Biochemist: The target is a K Homology domain-containing protein from a Thermoproteota archaeon.

Target sequence: MSSSIIVRISQNFISKIKKEPSLIEEIERYASSTIQIDETASSLIIKGKDNKSDVLKARDFVIALDNCVDENVAKEILRRDAMLYLIDLKEVVSKDEVKRIMARIIGEGGKIKSKISEATGCHITINDSKILLIGNFDEIEYARQAIQIIVDGSPFARLFKYLDKVKREKQLKQIEEYTK

Starting minibinder: MDPKALAFRFVAQYIDDAKEGKRAGIDDATLRAQLLDVADYFVEFLAKNYPEDVDPAEFRRELQEMIRRKLQ

Computed backbone of the complex, before any changes:
Amino acid sequence: MSSSIIVRISQNFISKIKKEPSLIEEIERYASSTIQIDETASSLIIKGKDNKSDVLKARDFVIALDNCVDENVAKEILRRDAMLYLIDLKEVVSKDEVKRIMARIIGEGGKIKSKISEATGCHITINDSKILLIGNFDEIEYARQAIQIIVDGSPFARLFKYLDKVKREKQLKQIEEYTK
Amino acid sequence: MDPKALAFRFVAQYIDDAKEGKRAGIDDATLRAQLLDVADYFVEFLAKNYPEDVDPAEFRRELQEMIRRKLQ
């Protein structure tokens, strides 16, 4: 039984896939899916071919590329147990706060974003008002909570305390997996 | 960490995708079937990876109710 999903995309992404159809072909091959472009609706129609199809991975890869995620990072979605979670700050905070809160998430020289990514293992891409989290289920939740601390207006000291806790929890899990 | 809460957030994202599909003309029965497949995926994933955090039958009903309410 195959499933089907529609993904909204930008006109820039439509132009990109027309010039580089190999991107779509790779998604189709890996996810055992077919992808049709609906230019009028600015969307892709992704249909699974069989019971091995993974239209959710195809959706995640498309969204990653449409939001300027590095292609090597986006390909991690296709190759391993990675998912994509999107936070659109326009949906979470008032419009007057979006730039200020995003600047806090990035930090001077990208240092806050880097600290979150390093502690959690989650890749973080920012595009306009959107924050894209790419990683496994646990990595995404660690990063999402770190970002929520900043969105809530908490001091960075609370963020850093949380990130230290995350590092400890990940170390303990690593030891447990090794000894199994 | 609350694996059920994160799973709900993921399903909410896929419901938003379904609403875009509804606006693009996909019928409600097809969209509901897709979302039920998504719900089953997360029920099975949590039951396998977080068995102490989920009652699969109860979680399935919770996700199905969320889909029904939000897809309206």
């Amino acid at each position: 039984m195959s499933s089907s999903i529609i993904v909204r995309i930008s006109q820039n992404f439509i132009s990109k896939i027309k010039k580089e159809p190999s991107l779509i072909e790779e998604i189709e091959r890996y996810a055992s899916s077919t992808i049709q472009i609906d230019e009028t609706a600015s969307s892709l129609i992704i249909k699974g071919k069989d019971n091995k199809s993974d239209v959710l991975k195809a959706r995640d890869f498309v969204i990653a590329l449409d939001n300027c995620v590095d292609e090597n990072v986006a390909k991690e979605i296709l190759r391993r147990d990675a998912m994509l979670y999107l936070i659109d700050l326009k949906e979470v905070v008032s419009k007057d706060e979006v730039k200020r809160i995003m600047a806090r998430i990035i930090g001077e020289g990208g240092k806050i974003k880097s600290k979150i990514s390093e502690a959690t293992g989650c890749h973080i891409t920012i595009n306009d008002s959107k924050i894209l989290l790419i990683g496994n289920f646990d990595e995404i939740e660690y990063a999402r909570q770190a970002i929520q601390i900043i969105v809530d207006g908490s001091p960075f000291a609370r963020l850093f305390k949380y990130l230290d806790k995350v590092k400890r929890e990940k170390q303990l899990k690593q030891i447990e997996e090794y000894t199994k | 960490m609350d694996p059920k809460a994160l799973a709900f957030r993921f399903v909410a994202q896929y419901i938003d995708d379904a609403k875009e599909g509804k606006r693009a003309g996909i019928d409600d029965a097809t969209l509901r079937a897709q979302l039920l497949d998504v719900a089953d995926y997360f029920v099975e994933f949590l039951a396998k990876n977080y068995p102490e955090d989920v009652d699969p039958a109860e979680f399935r009903r919770e996700l199905q109710e969320m889909i029904r309410r939000k897809l309206q």

Structural biologist: Every structure and every change in binding here is predicted, not measured.

Biochemist: Does F10→H in the binder compromise recognition of the target?

Structural biologist: Yes, predicted recognition falls sharply, so the starting design remains the baseline. F10, in the first helix, lies against the target's M83, Y85, F137 and I140. The smaller, more polar histidine keeps only M83 and Y85, apparently leaving this hydrophobic patch underfilled.

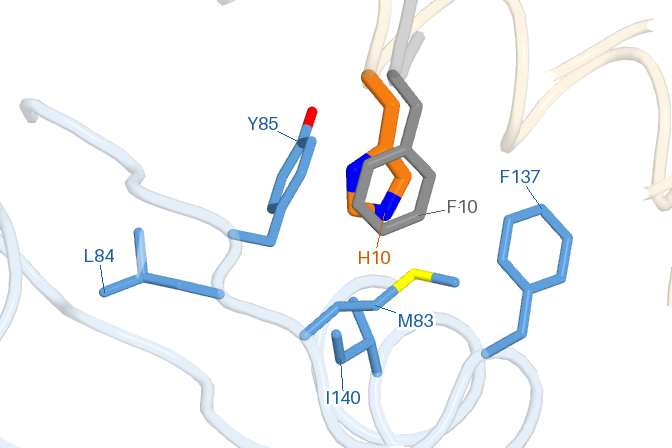
F10→H beside the target's M83, Y85, F137 and I140, with the old side chain gray, the new one orange and target residues blue. Here and below, any dashes link polar atoms that lie close in one sampled model; the text counts only contacts that most of the models share.

Biochemist: Is the variant with F10→W, Q13→F and F42→Y a stronger or weaker binder than the baseline?

Structural biologist: Much weaker, by prediction, with no reliable placement on the target. In the baseline, Q13 touches the target's Y85 and hydrogen-bonds to its L86 backbone. Phenylalanine cannot make that bond, and tryptophan may crowd position 10, but I can't separate the three mutations.

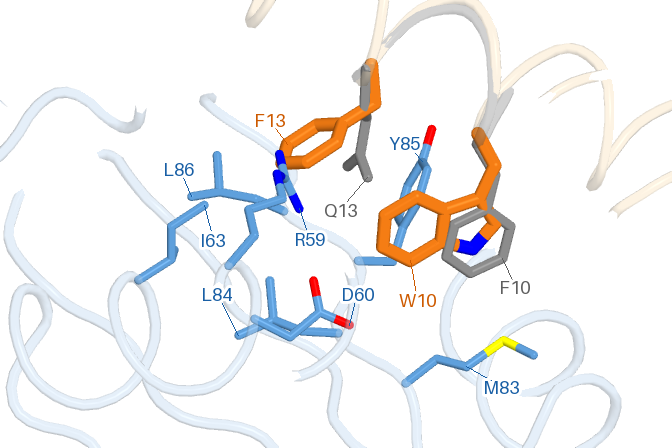
F10→W and Q13→F, overlaid on the baseline pose, near the target's M83, Y85 and L86.

Biochemist: I'm tempted to drop the variant with L6→S, I26→E and Y50→H. Would I miss a better binder?

Structural biologist: No, drop it; predicted binding declines. The pose shifts, and although S6 adds a hydrogen bond to the target's E141, both loop mutations cost nonpolar contacts. Position 26 leaves the target's I6, and position 50 leaves its F137 while still bonding to D138.

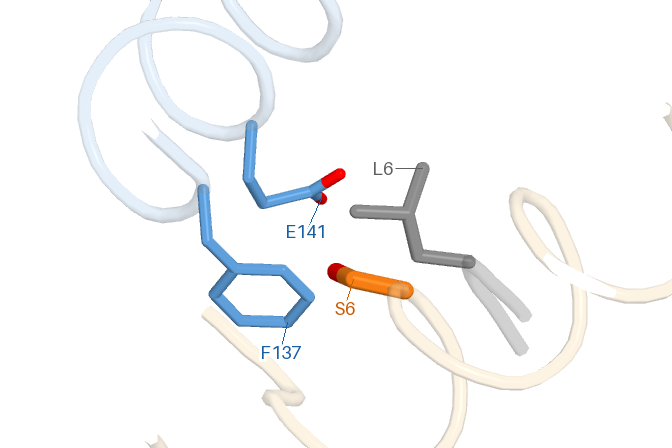
L6→S beside the target's F137 and E141.

Biochemist: Would you label E20→D a gain, a loss or neutral?

Structural biologist: Neutral in the prediction, so the baseline stands. Aspartate is one carbon shorter but keeps the salt bridge to the target's R8, which seems to accept either acid.

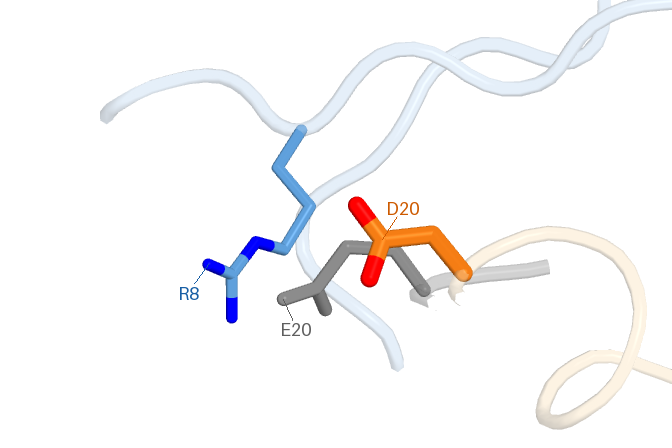
E20→D beside the target's R8.

Biochemist: Does binding get worse or better with F10→D?

Structural biologist: Most likely far worse, and no convincing complex emerges. Position 10 loses its ring, and a charged carboxylate is probably costly to bury against the target's M83, F137 and I140.

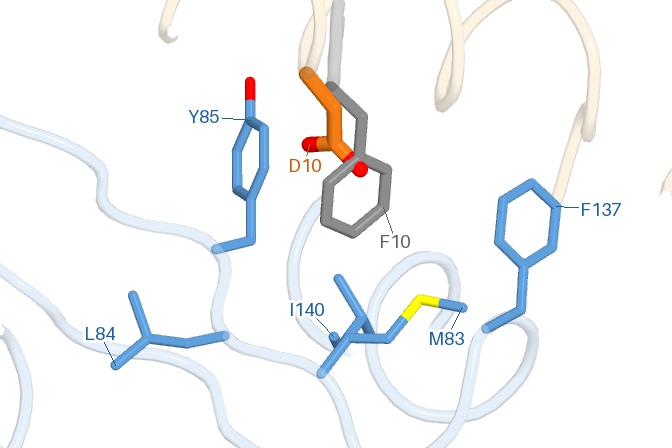
F10→D, overlaid on the baseline pose, near the target's M83, Y85, F137 and I140.

Biochemist: Consider L6→F, A7→G and Y50→F. Do they raise, lower or preserve binding?

Structural biologist: They lower predicted binding greatly. F6 newly reaches the target's I140, but the binder's F10 loses the target's F137. Without its hydroxyl, position 50 cannot hydrogen-bond to the target's D138, and glycine may loosen the first helix. Any of these could contribute.

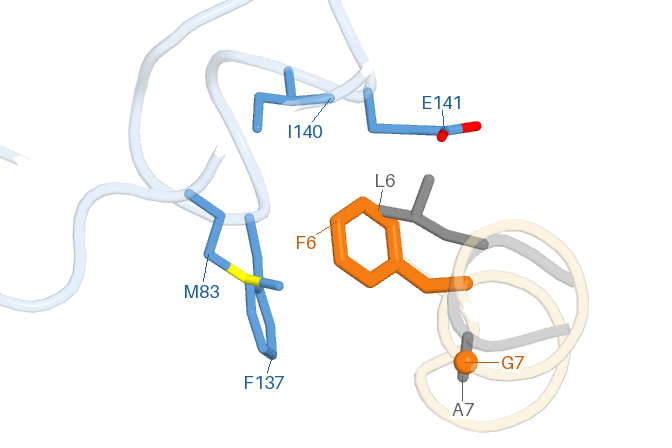
L6→F and A7→G near the target's F137, I140 and E141.

Biochemist: Does F42→T compromise recognition?

Structural biologist: Yes, severely, in the model. Both residues only graze the target's F137 from the second helix, yet the binder's Y50 loses its contact with that ring. I suspect F42 supports the binder's own packing.

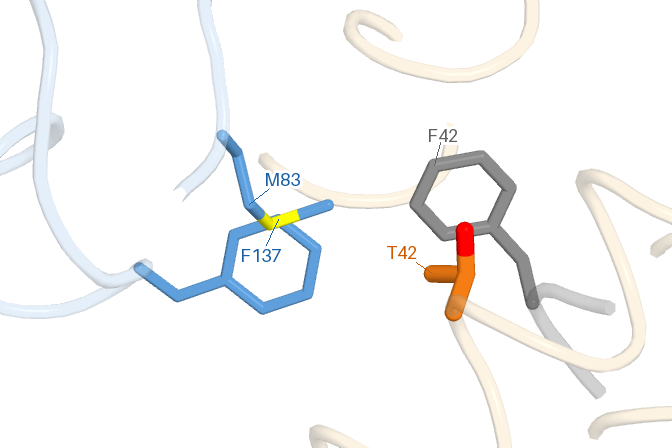
F42→T near the target's M83 and F137.

Biochemist: Do F42→Y and Y50→R make a stronger binder or a weaker one?

Structural biologist: A far weaker one is predicted. R50 forms a salt bridge with the target's D138 but gives up F137, while Y42 only brushes the target. The charge pair may be a poor substitute for ring contact, though the added hydroxyl at 42 could also hurt.

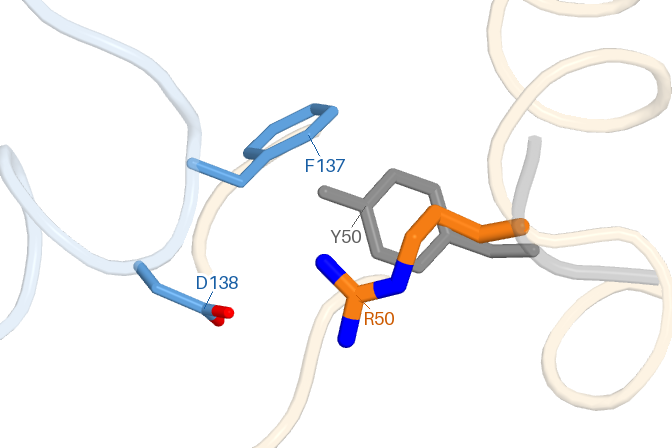
Y50→R near the target's F137 and D138, with the baseline overlaid on the new pose.

Biochemist: Would skipping R9→M, Q13→Y and E20→Q mean missing a better binder?

Structural biologist: No, binding is expected to decline. M9 still touches the target's Y85 and R144, and removes the like-charge pairing with R144. But Y13 loses the hydrogen bond to the target's L86 backbone, and Q20 the salt bridge to its R8, which may outweigh that relief.

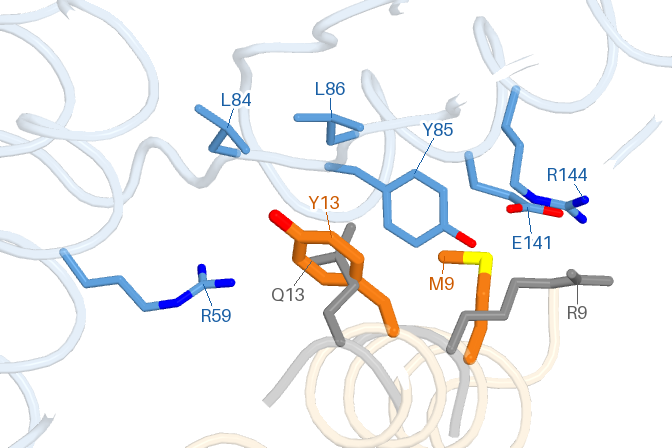
Q13→Y and R9→M near the target's Y85, L86 and R144.

Biochemist: And R9→E: gain, loss or neutral?

Structural biologist: A predicted loss. An acid near the target's R144 sounds attractive, but E9 forms no salt bridge and touches only the target's Y85. Arginine's reach may matter more than its repulsion, and the target's nearby E141 could disfavor an acid.

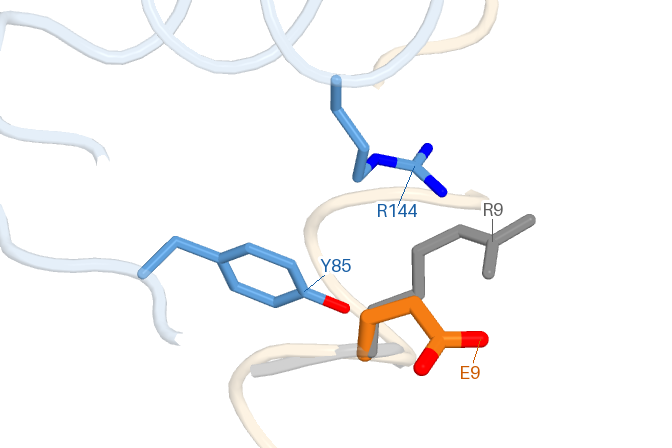
R9→E beside the target's Y85 and R144.

Biochemist: Is binding worse or better with L6→T, F10→H and D28→A together?

Structural biologist: Better, most likely, and this becomes the baseline. T6 keeps the target's F137 and E141, and H10 now contacts Y85, F137 and I140. The binder's A7 also reaches F137, while A28 has no lasting target contact. Since F10→H alone does badly, its surroundings evidently matter; perhaps the smaller threonine lets the helix settle differently.

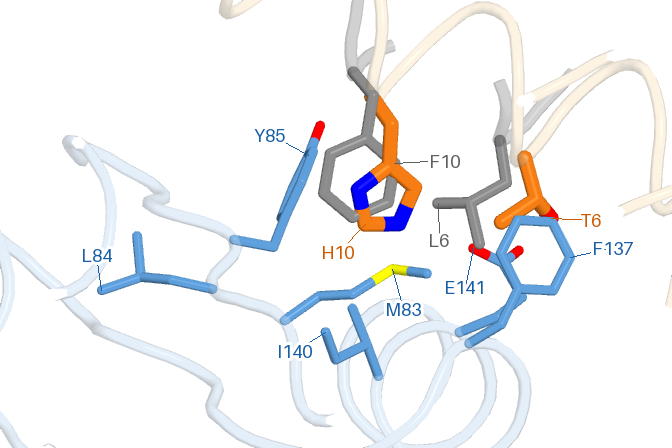
F10→H and L6→T near the target's Y85, F137, I140 and E141.

Biochemist: Do Q13→E, Y14→E and F45→M raise, lower or preserve binding?

Structural biologist: They lower it steeply in the prediction, leaving no trustworthy pose. The baseline's Y14 rests against the target's L56 and R59, and its F45 against M83 and F137. Removing both rings probably strips away much packing, and E13 lacks the amide that bonds to the target's L86 backbone. The individual costs are unclear.

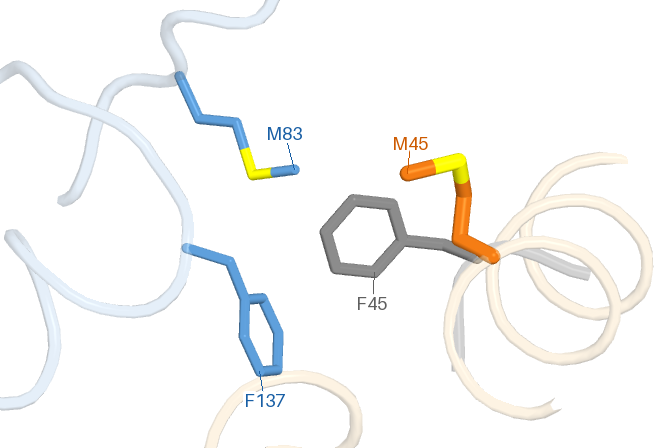
F45→M, overlaid on the baseline pose, near the target's M83 and F137.

Biochemist: Do E52→G and L71→F compromise recognition?

Structural biologist: No, predicted recognition improves, and both join the baseline. Neither loop position holds a contact with the target, before or after. Elsewhere, the binder's I26 reaches the target's A41, and its Q34 hydrogen-bonds to the target's I6 backbone. The effect seems indirect, and the contacts don't reveal its cause.

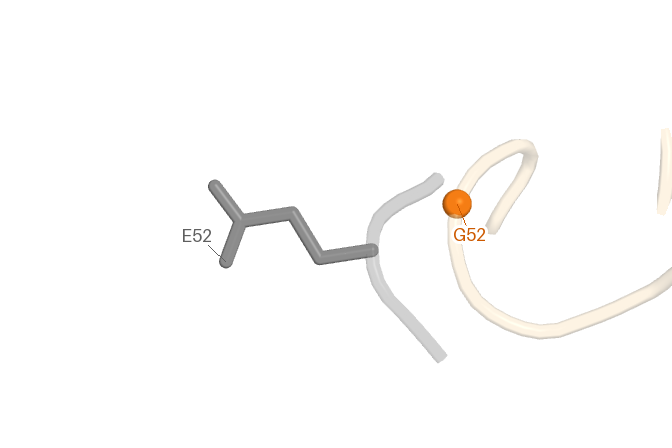
E52→G, with no target residue close enough to draw.

Biochemist: Is the reversion T6→L stronger or weaker than that baseline?

Structural biologist: Much weaker, as modelled, so threonine stays. Leucine touches the same target residues, F137 and E141, but the binder's H10 trades I140 for M83, and the binder's M1 loses F137. This isolates position 6 and suggests that histidine at 10 needs the smaller neighbor.

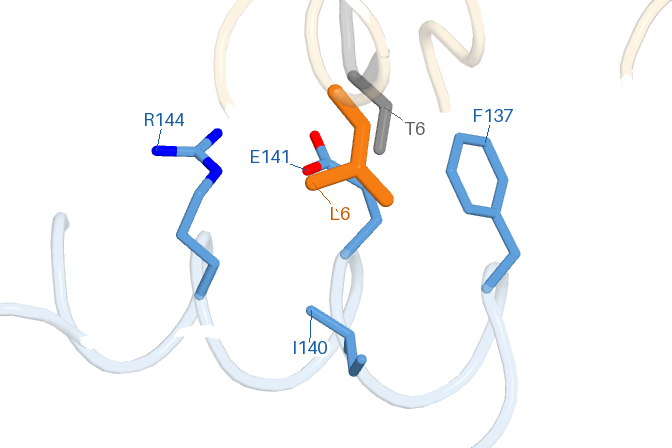
T6→L near the target's F137, I140 and E141.

Biochemist: If I drop G21→L, do I miss a better binder?

Structural biologist: Yes, keep it as the baseline; it is predicted to bind better. Glycine hardly reaches the target's R8, whereas leucine lies against both R8 and I6 on that strand. The binder's I26 lets go of I6 and its H10 of F137, but the added nonpolar surface, and perhaps a steadier helix, apparently compensate.

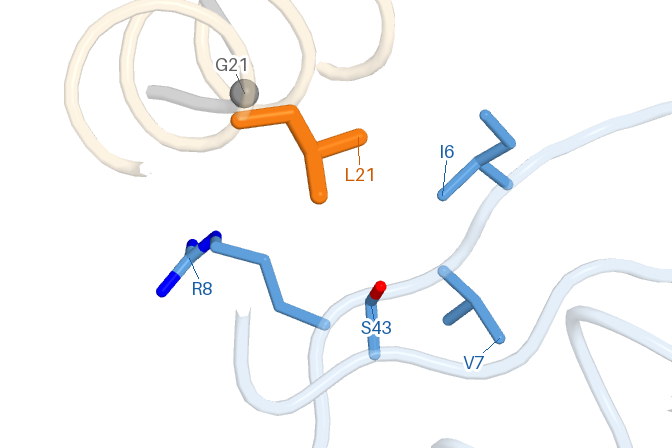
G21→L beside the target's I6 and R8.

Biochemist: Is L21→P a gain, a loss or neutral?

Structural biologist: A large predicted loss. Proline loses the target's I6 and only skims R8. Lacking a backbone NH, it probably also distorts the first helix.

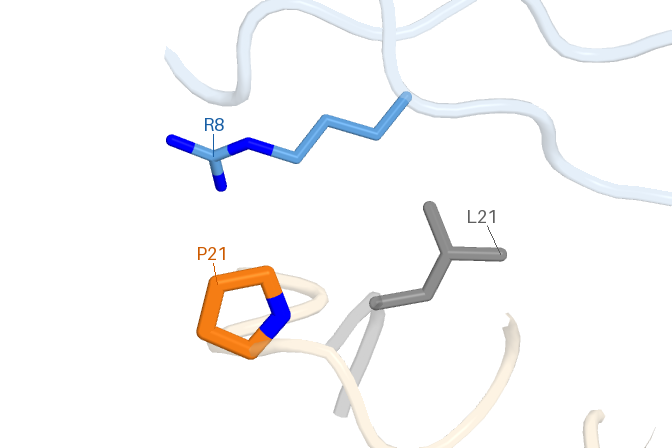
L21→P near the target's R8, with the baseline overlaid on the new pose.

Biochemist: Which design comes out best overall?

Structural biologist: The one carrying L6→T, F10→H, G21→L, D28→A, E52→G and L71→F. It is predicted to bind far better than the start, with a confidently modelled interface.

Final sequence: MDPKATAFRHVAQYIDDAKELKRAGIDAATLRAQLLDVADYFVEFLAKNYPGDVDPAEFRRELQEMIRRKFQ

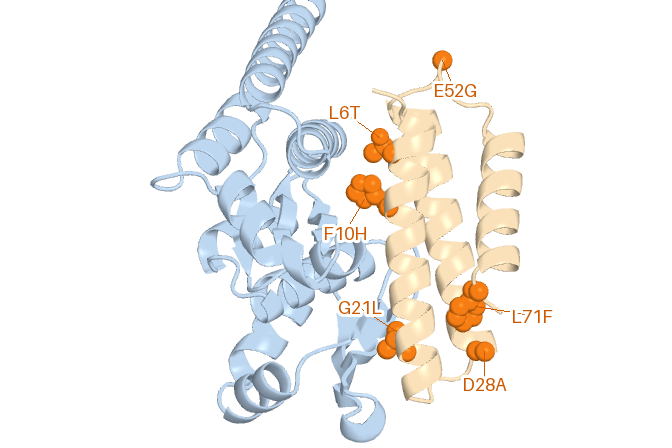
The final complex, with the target pale blue, the binder pale orange and the mutated side chains as orange spheres.

Biochemist: What does this target want from a binder?

Structural biologist: The predictions favor covering the target's patch of M83, Y85, F137 and I140, using the binder's F45, L46, Y50 and a ring at 10. Histidine suits that position when paired with threonine at 6. Leucine at 21 extends the packing to the target's I6 and R8.

Around these, they favor keeping the binder's R9 by the target's Y85 and E141, Q13 bonded to the L86 backbone, Y14 and D17 against R59, and Q34 along the strand from S4 to I6. Tyrosine at 50 offers both a ring for F137 and a hydroxyl for D138, though it and several of these residues change only alongside others.

They disfavor acids at binder positions 9 and 10, leucine at 6 beside H10, threonine in place of F42, and proline at 21.